# A nanobody against a cytochrome c biogenesis protein

The nanobody covers a patch of a bacterial cytochrome c biogenesis protein where several strands meet a helix and nearby loops. The surface mixes aromatic rings, prolines and valines with a few acidic side chains.

Target sequence: MDFKFFKVEIFIPEEYVERLRESLNNIGALTIGGNYDNCMAVSKVTGYWRPLKGANPFNGEEGKLSKAEECKVEFSCKNEILKEVVAVIKRVHPYEVPVINVVPNFIE

Starting nanobody: DVQLVESGGGLVQAGGSLGLSCAASGTNFKYYGAGWYRQAPGKQREMVATSTTDGDTKYADSAKGRFTISRDNAKNTVYLQMNSLKPEDTAVYYCNYRQDSFFAPNVEYWGQGTQVTVSS

Predicted starting complex, target first:
């Protein structure tokens, strides 16, 4: 099954959201129907994790539930631009290995 | 490329002090936990001090009260001030940066190490 559109979801510190929006818009990734650009959703989210035995955590404590806040950025893009989109996200993102989820869109 | 370079090691008399630094490049280490570890000959590498992204610190029992970790995120540098040094502090000291949260998968970098020798 070939998909034409993908939902892209990124977790990123709030202070980088505007920079990400600008960079994605500059490559045309945030345009809907040719009449609207800068189209993305931003939400503040709480992330949860618990370090297990052997984790040697810097953030949190072994066996104790940890949580923190970042932003989740979501938008749809066409398959043709997806590789460039991922490259832009990695360039802008402050983390070496950012969490980026790319999900096929069944409905166009 | 990510690079970590330790400096400030050397030979010091017992009771003396040394300041170690670790300059990091290749990414924005503000979002990483930082730490100092050491390894003496024939022993396993052990934690000495760590600092979270929020500035919370932890120390090994052998370092408490004598060592202070600090960081300068603008310079991508983490420091270890070591006071009241003892011969048993002799080791190669390594800096470490790590991310280990839901938002940041476990990514870890180590420096090459700097020798600290404490003479009697």
């Amino acid at each position: 099954m070939d998909f034409k559109f993908f939902k892209v979801e990124i977790f990123i510190p709030e202070e980088y959201v505007e920079r990400l929006r600008e960079s994605l818009n500059n490559i045309g990734a945030l345009t809907i129907g040719g009449n609207y650009d800068n189209c993305m959703a931003v939400s503040k989210v709480t992330g949860y994790w618990r370090p297990l035995k052997g984790a040697n955590p810097f953030n949190g404590e072994e066996g104790k539930l940890s949580k923190a806040e970042e932003c989740k950025v979501e938008f749809s893009c066409k398959n043709e631009i997806l590789k460039e989109v991922v490259a832009v996200i990695k360039r802008v993102h402050p983390y070496e290995v950012p969490v980026i989820n790319v999900v096929p869109n069944f409905i166009e | 490329d990510v690079q970590l370079v330790e400096s400030g090691g050397g030979l010091v008399q017992a009771g003396g002090s040394l300041g170690l630094s670790c300059a990091a490049s290749g990414t924005n280490f503000k979002y990483y936990g930082a730490g100092w570890y050491r390894q003496a000959p024939g022993k396993q590498r052990e934690m000495v001090a760590t600092s979270t992204t929020d500035g919370d610190t932890k120390y090994a029992d052998s370092a408490k009260g004598r060592f202070t970790i600090s960081r300068d995120n603008a310079k991508n540098t983490v420091y270890l001030q070591m006071n009241s040094l003892k011969p048993e502090d002799t080791a190669v000291y390594y800096c470490n940066y790590r991310q280990d949260s839901f938002f940041a998968p476990n990514v870890e970098y180590w420096g090459q190490g700097t020798q600290v020798t404490v003479s009697s």

Numbering is sequential along each chain and follows no antibody scheme. All structures and outcomes are computed rather than measured, with each change in binding reflecting how a structure prediction model rates that variant's interface. Each step mutates the baseline, the best design so far. Mutations are always in the binder, and target residues are labelled as such.

## The CDR3 tip and its neighbouring loops

Step 1 combines G33R in CDR1 with F102W and F103M in CDR3. The starting design has no reliable placement on the target, so the old residues have no contacts to report. The variant is a poorer predicted binder and is dropped. Its placement is also uncertain, which leaves the decline unexplained.

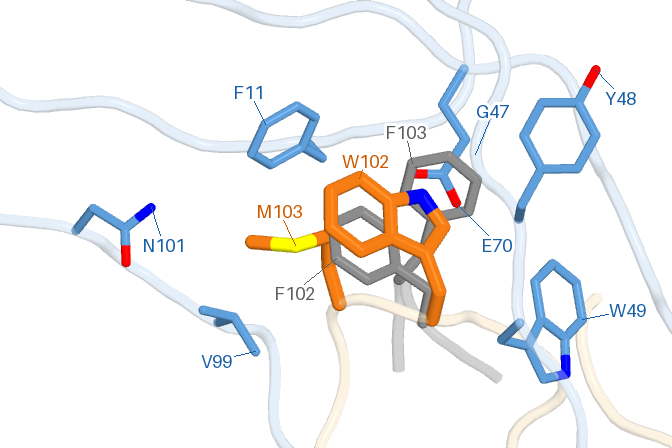
F103M and F102W near target F11, W49, E70 and V99, with old side chains gray, new ones orange and target residues blue. Throughout, dashed lines are the polar contacts of just the one model drawn; the description keeps to bonds found in a majority of the models.

Step 2 makes G26F and Y31G in CDR1 and F103R in CDR3, again with no known starting contacts. This too gives a poorer predicted binder, still without a dependable pose. Removing two aromatic rings may cost useful packing surface, but the mutations cannot be judged separately.

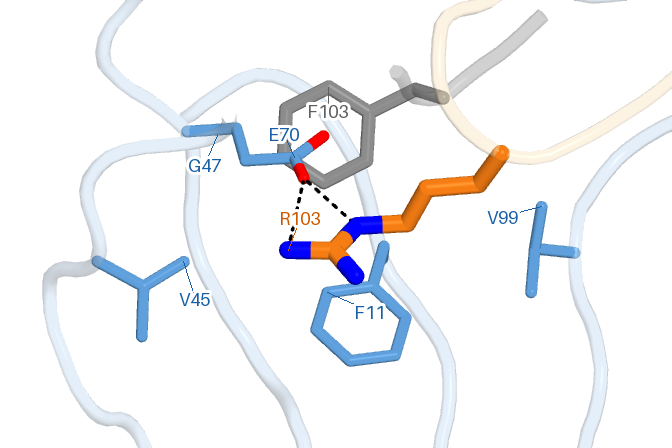
F103R near target F11, G47, E70 and V99, with the old binder laid onto the new pose.

Step 3 tests F103L alone on the same unplaced baseline. The leucine variant is a poorer predicted binder, so the starting design stays. There are no trustworthy contacts to consult, but leucine is also nonpolar, which suggests that the size or flat shape of phenylalanine matters here.

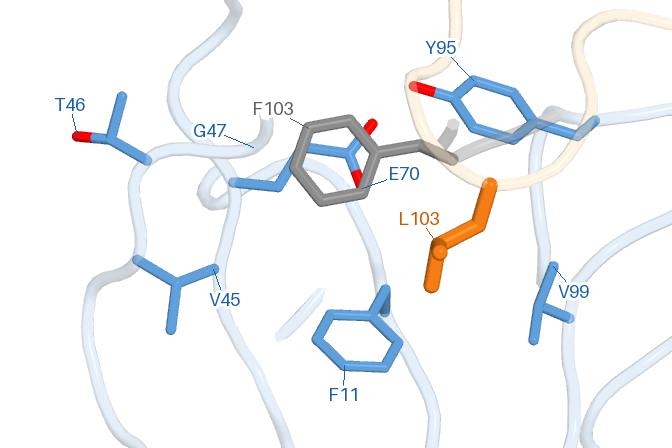
F103L beside target F11, G47, E70, Y95 and V99.

Step 4 pairs T52F in CDR2 with P105E in CDR3, neither old residue having an assignable partner. The result is a better predicted binder and becomes the baseline. The nanobody now takes a defined position, with E105 packed against target V97 and hydrogen bonded to it backbone to backbone, while F52 only grazes target K64. Proline lacks an amide hydrogen and restricts the chain, so its removal plausibly allows this pairing, although F52 may share the credit.

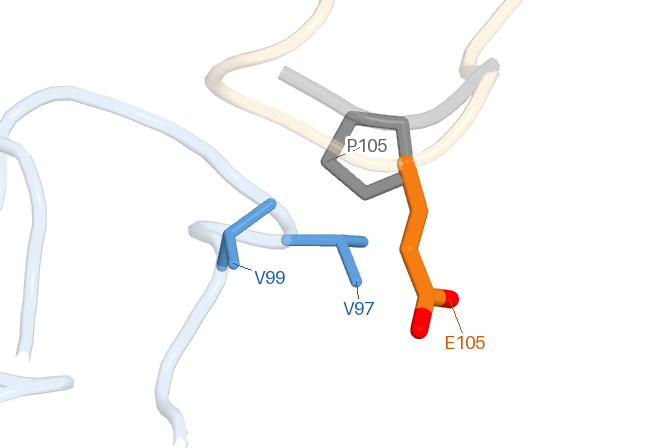
P105E next to target V97 and V99.

Step 5 introduces F102P, replacing a ring that rests against target F11 and W49. It yields a poorer predicted binder and is set aside. Proline keeps target W49 but no longer reaches target F11. Binder S101, F103 and V107 also lose their packing with target W49, A68 and V97, respectively. The rigid residue seems to disturb the surrounding loop, and a new salt bridge from binder K58 to target E61 does not compensate.

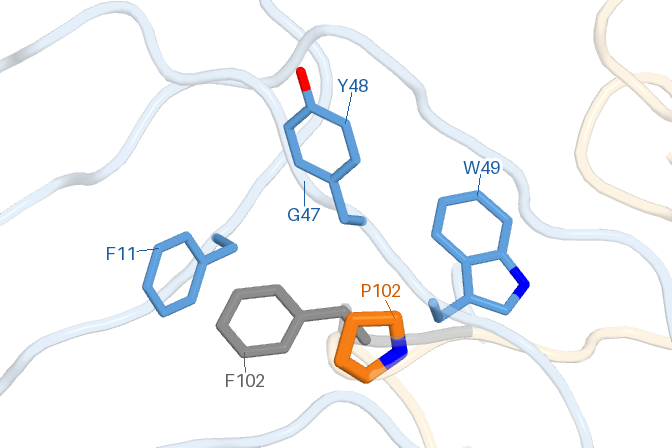
F102P with target F11, G47, Y48 and W49.

Step 6 brings R98G and A104M into CDR3. R98 has no lasting target contact, and A104 lies against target Y95. Together they make a better predicted binder, and both are kept.

M104 still meets target Y95, and G98 brushes target F58. Binder Y32 gains a hydrogen bond to target E96, binder F52 settles on target P57, and binder T53 pairs its backbone with that of target F58. Binder D54 and D56 give up salt bridges to target K64, and binder D100 loses a backbone hydrogen bond to target W49. Methionine may fill the nonpolar site more fully, or removing arginine may let the loops reseat.

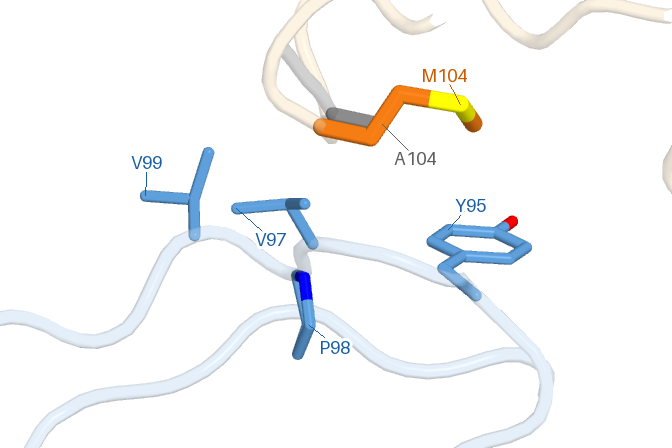
A104M among target Y95, V97, P98 and V99.

## The CDR2 flank

Step 7 makes K58N in CDR2, where the lysine holds no persistent contact with the target. The variant comes out a poorer predicted binder and is discarded. Asparagine finds no partner either, while binder E108 gains packing with target F58. The contacts do not explain the loss, though the lysine's charge may help at a distance near acidic target residues.

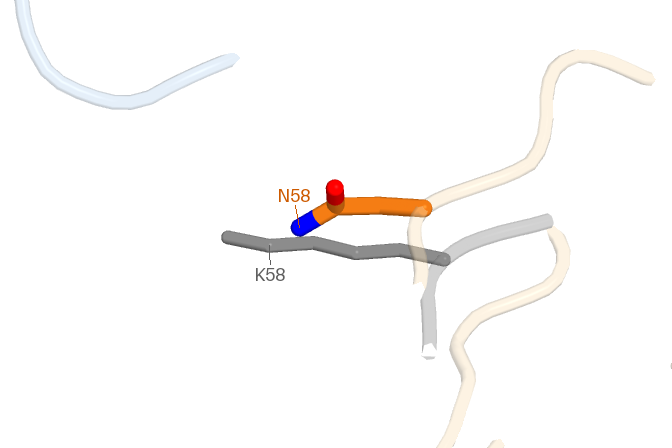
K58N, with no target residue close enough to be drawn.

## CDR3 around target W49 and N59

Step 8 combines T27I in CDR1 with F102P. T27 has no stable partner, whereas F102 now sits against target F11, G47 and W49. This is a far poorer predicted binder, and it is not kept. The nanobody can no longer be placed reliably. Given step 5, the proline is the likelier cause.

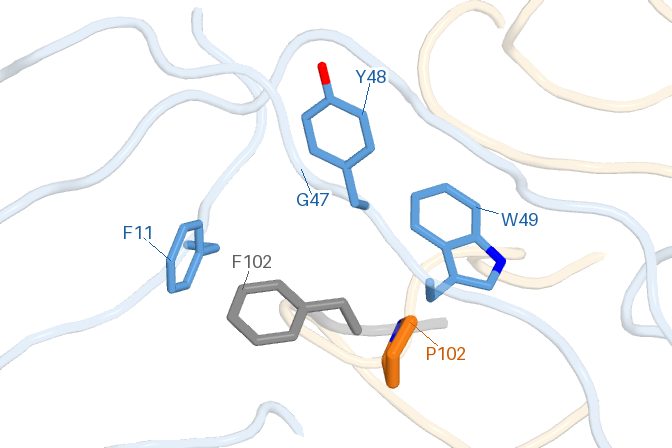
F102P near target F11, G47, Y48 and W49.

Step 9 couples Y97I with F102P. Binder Y97 only skims target F58, and F102 has the same partners as before. Again the variant is a far poorer predicted binder, and the baseline stands. The defined pose disappears here too, which points to the shared proline fitting badly in this version of the loop.

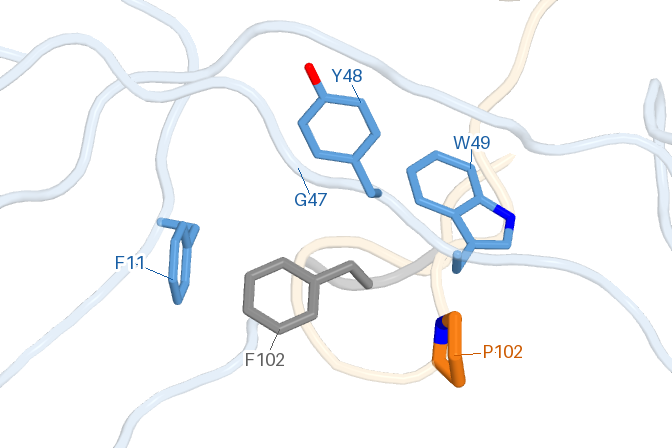
F102P shown against target F11, G47, Y48 and W49.

Step 10 makes D100Y and E105S. D100 packs against target P57 and F58 and forms hydrogen bonds with target F58 and N59, while E105 pairs with target V97. The double mutant is a poorer predicted binder and is dropped.

S105 preserves the pairing and packing, as expected of an interaction made largely through the main chain. Y100 turns to target W49 and retains only the backbone bond to target N59. Binder T53 loses its pairing with target F58, binder Y31 leaves target Y16, and the bond from binder Y32 shifts to the backbone of target E96. New packing by binder V2 on target E96 and binder T50 on target F58 does not make up for this. Loss of the compact aspartate's polar network is the likelier explanation, though it is not isolated.

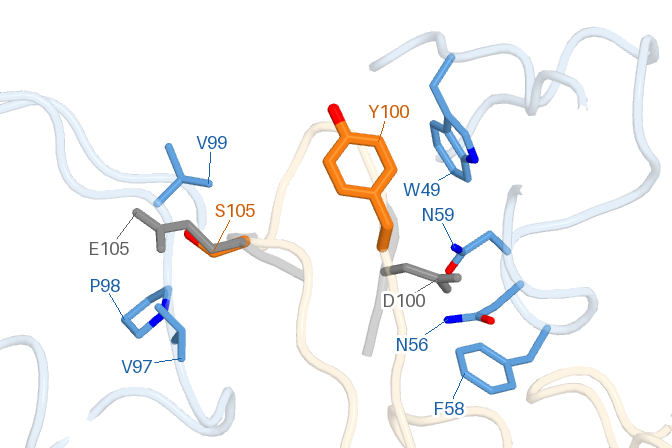
D100Y and E105S with target W49, F58, N59 and V97.

Step 11 applies T27I, S101G and F102P. T27 has no regular contact, S101 leans on target W49, and F102 covers target F11, G47 and W49. This combination is a better predicted binder, and all three mutations enter the baseline.

P102 packs against target W49, while I27 and G101 make no lasting contact. Binder Q99 gains a hydrogen bond to the backbone of target P94, and binder T50 meets target F58. Contacts from binder T53, N96 and F103 to target N59, F58 and A68, respectively, are lost. Only S101G separates this variant from step 8, so glycine makes the difference in this setting. It probably adopts backbone angles that accommodate the neighbouring proline.

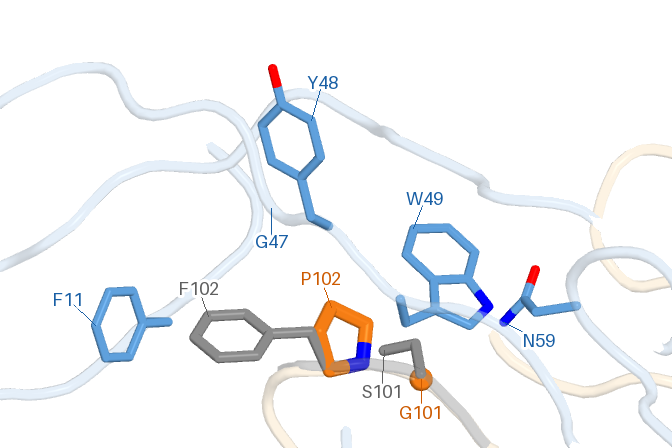
F102P and S101G near target F11, G47, W49 and N59.

## Contacts around target E96 and F58

Step 12 tests Y32A in CDR1, removing a tyrosine that hydrogen bonds to target E96. The alanine variant is a better predicted binder and is carried forward. A32 has no steady partner, but binder I27 now packs against target E96, and binder N28 against target P94. The smaller side chain appears to let CDR1 lie closer, which may be worth more than an exposed hydrogen bond.

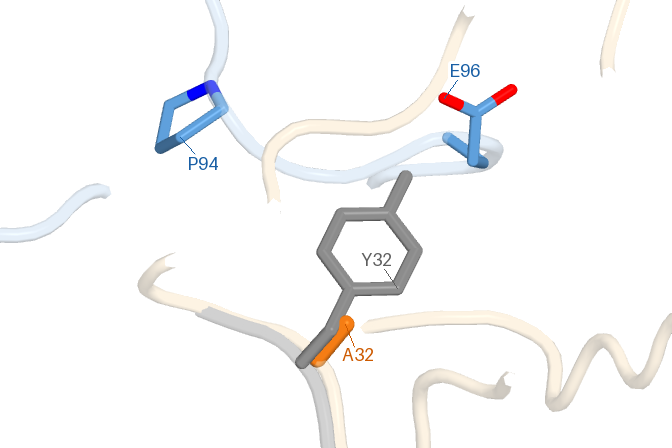
Y32A beside target P94 and E96.

Step 13 makes T53D in CDR2. The threonine hydrogen bonds to the backbone of target F58, including through its own backbone, and rests on target N59. Aspartate gives a poorer predicted binder, so T53 stays. D53 keeps the packing but loses the hydrogen bonds, and binder N96 and E108 replace binder T50 against target F58. A charged carboxylate cannot donate a hydrogen bond as a hydroxyl can, so it probably suits this stretch of backbone less well.

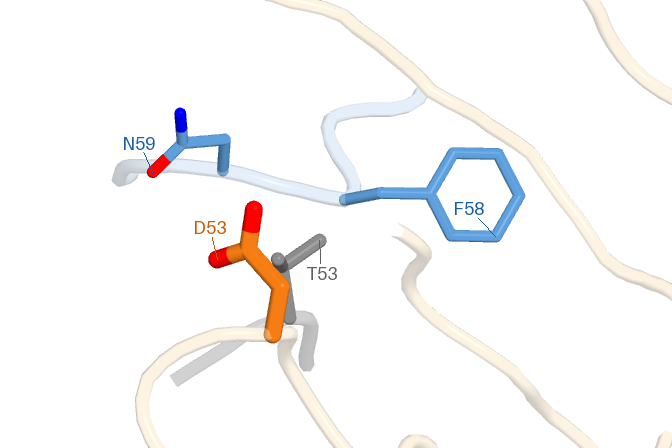
T53D next to target F58 and N59.

Step 14 tries Y97I alone, at a residue that only lightly contacts target F58. The result is a better predicted binder and the new baseline. Isoleucine is just as peripheral, while binder D100 picks up a hydrogen bond to target N59 and binder T50 leaves target F58. The benefit is probably indirect, with a β-branched residue steadying the base of CDR3. This also supports blaming the proline in step 9.

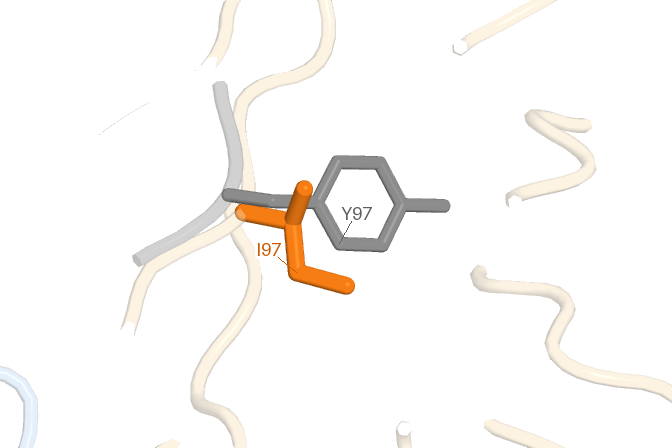
Y97I, with no target residue near enough to appear.

## Along target P94 to V99

Step 15 combines the reversal I97Y with Q99V and M104G. I97 grazes target F58, Q99 hydrogen bonds to the backbone of target P94 and E96, and both Q99 and M104 press on target Y95. A far poorer predicted binder results, and it is discarded. No dependable pose remains. Earlier baselines dock with Y97, so the larger damage likely comes from losing the glutamine amide, the methionine's packing, or both.

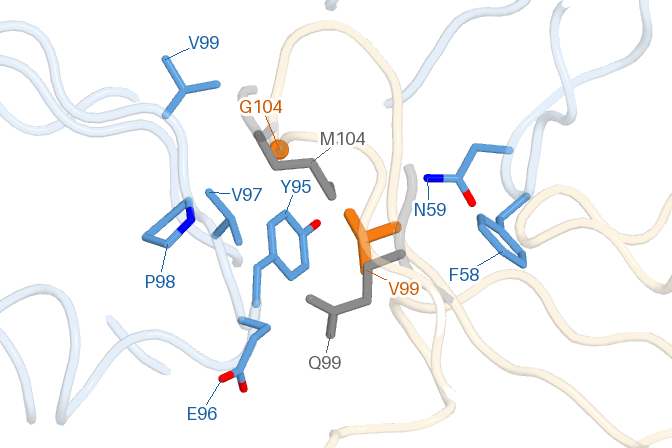
Q99V and M104G among target F58, Y95, E96 and V97.

Step 16 makes I27N and E108Y. I27 lies against target E96, and E108 just reaches target F58. The pair produces a poorer predicted binder and is not retained. N27 still packs against target E96, and Y108 and binder T50 now pack against target F58. However, binder F52 leaves target P57 and binder D100 loses a hydrogen bond to target N59, suggesting a less favorable fit along that target loop.

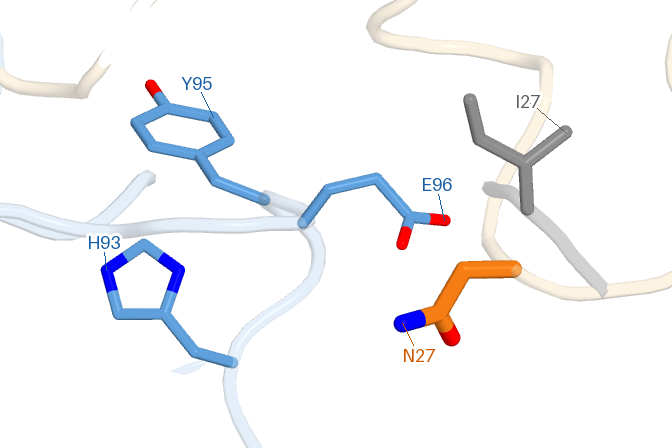
I27N near target H93, Y95 and E96.

Step 17 takes I27N by itself, again replacing the isoleucine that rests on target E96. It is also a poorer predicted binder, and I27 remains. N27 hydrogen bonds to target E96 and binder T50 meets target F58, but binder D100 again loses a bond to target N59. With asparagine faring worse in both variants, nonpolar packing may serve better here than a polar group that competes with water.

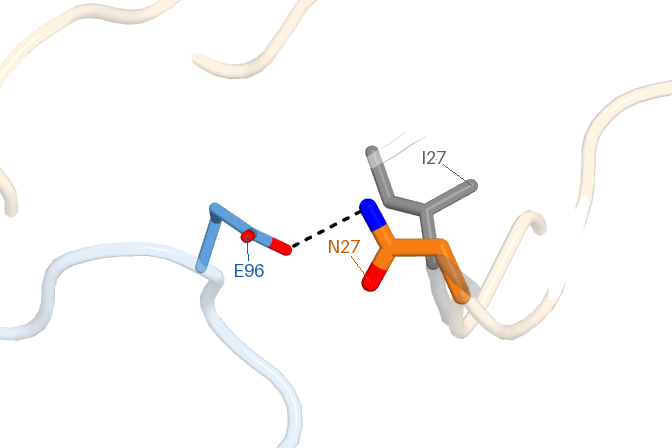
I27N beside target E96.

Step 18 introduces E105W and Y109N. E105 packs and pairs with target V97, while Y109 only brushes target E96. The variant is a far poorer predicted binder and is dropped. Both new residues keep the old contacts, though binder I27 leaves target E96 and binder F103 gains target V45. These modest shifts do not explain so large a decline. Tryptophan's bulk or the loss of tyrosine's support for CDR3 could be responsible.

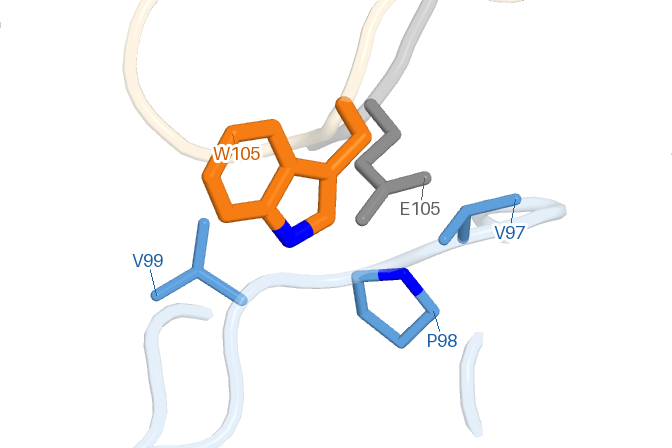
E105W with target V97, P98 and V99.

Step 19 pairs G26H with F103L. G26 skims target E96, while F103 packs against target F11, G47 and E70 and pairs its backbone with target V99. This makes a far poorer predicted binder, leaving the baseline unchanged. H26 stays marginal. L103 keeps the other contacts but loses target G47, and binder D100 loses a hydrogen bond to target N59. In line with step 3, leucine may underfill the site, although replacing glycine could also strain CDR1.

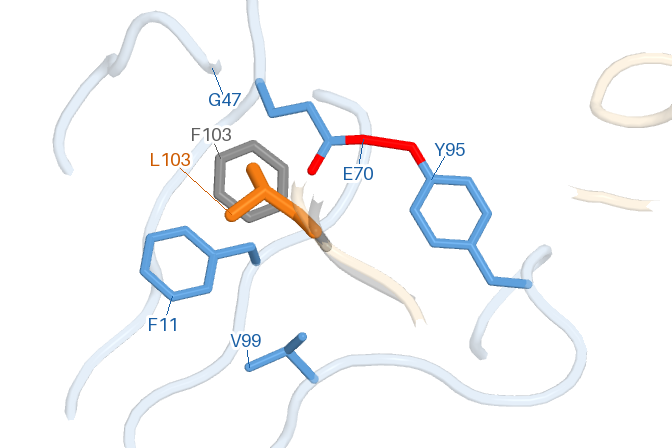
F103L among target F11, G47, E70, Y95 and V99.

## The whole interface

The best design is the baseline from step 14, a far better predicted binder than the start, with a confidently modelled interface. It carries T27I, Y32A, T52F, Y97I, R98G, S101G, F102P, A104M and P105E.

Final nanobody: DVQLVESGGGLVQAGGSLGLSCAASGINFKYAGAGWYRQAPGKQREMVATSFTDGDTKYADSAKGRFTISRDNAKNTVYLQMNSLKPEDTAVYYCNIGQDGPFMENVEYWGQGTQVTVSS

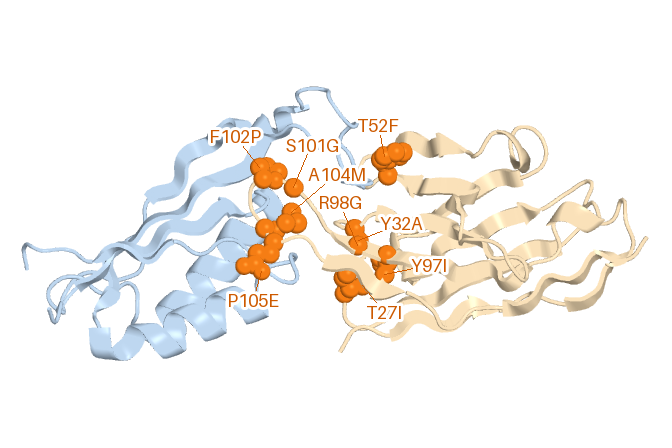
The final complex, with the target pale blue, the binder pale orange and side chains that differ from the start as orange spheres.

The predictions favor a CDR3 that pairs its backbone with target V99 and V97 through binder positions 103 and 105. Phenylalanine suits 103, where it covers target F11, G47 and E70, and glutamate serves at 105 in place of proline. Binder Q99 and M104 pack against target Y95, with the glutamine also bonding to nearby target backbone. Proline at 102 meets target W49, but is favored only alongside glycine at 101.

At target P57 to N59, the favored arrangement uses small polar residues, binder T53 and D100, for hydrogen bonds and binder F52 for packing. Isoleucine is preferred to tyrosine at binder 97. In CDR1, a small residue at 32 appears to let nonpolar I27 reach target E96 and binder N28 reach target P94. Binder Y31 lies against target P13, Y16, P94 and Y95, and binder K30, never varied, forms a salt bridge with target E15.

The predictions argue against leucine at binder 103, aspartate at 53, asparagine at 27 or 58, and proline at 102 next to serine. With less certainty, because the mutations come in combination, they also disfavor bulky aromatics at 100 or 105 and trimming the side chains at 99, 104 or 109.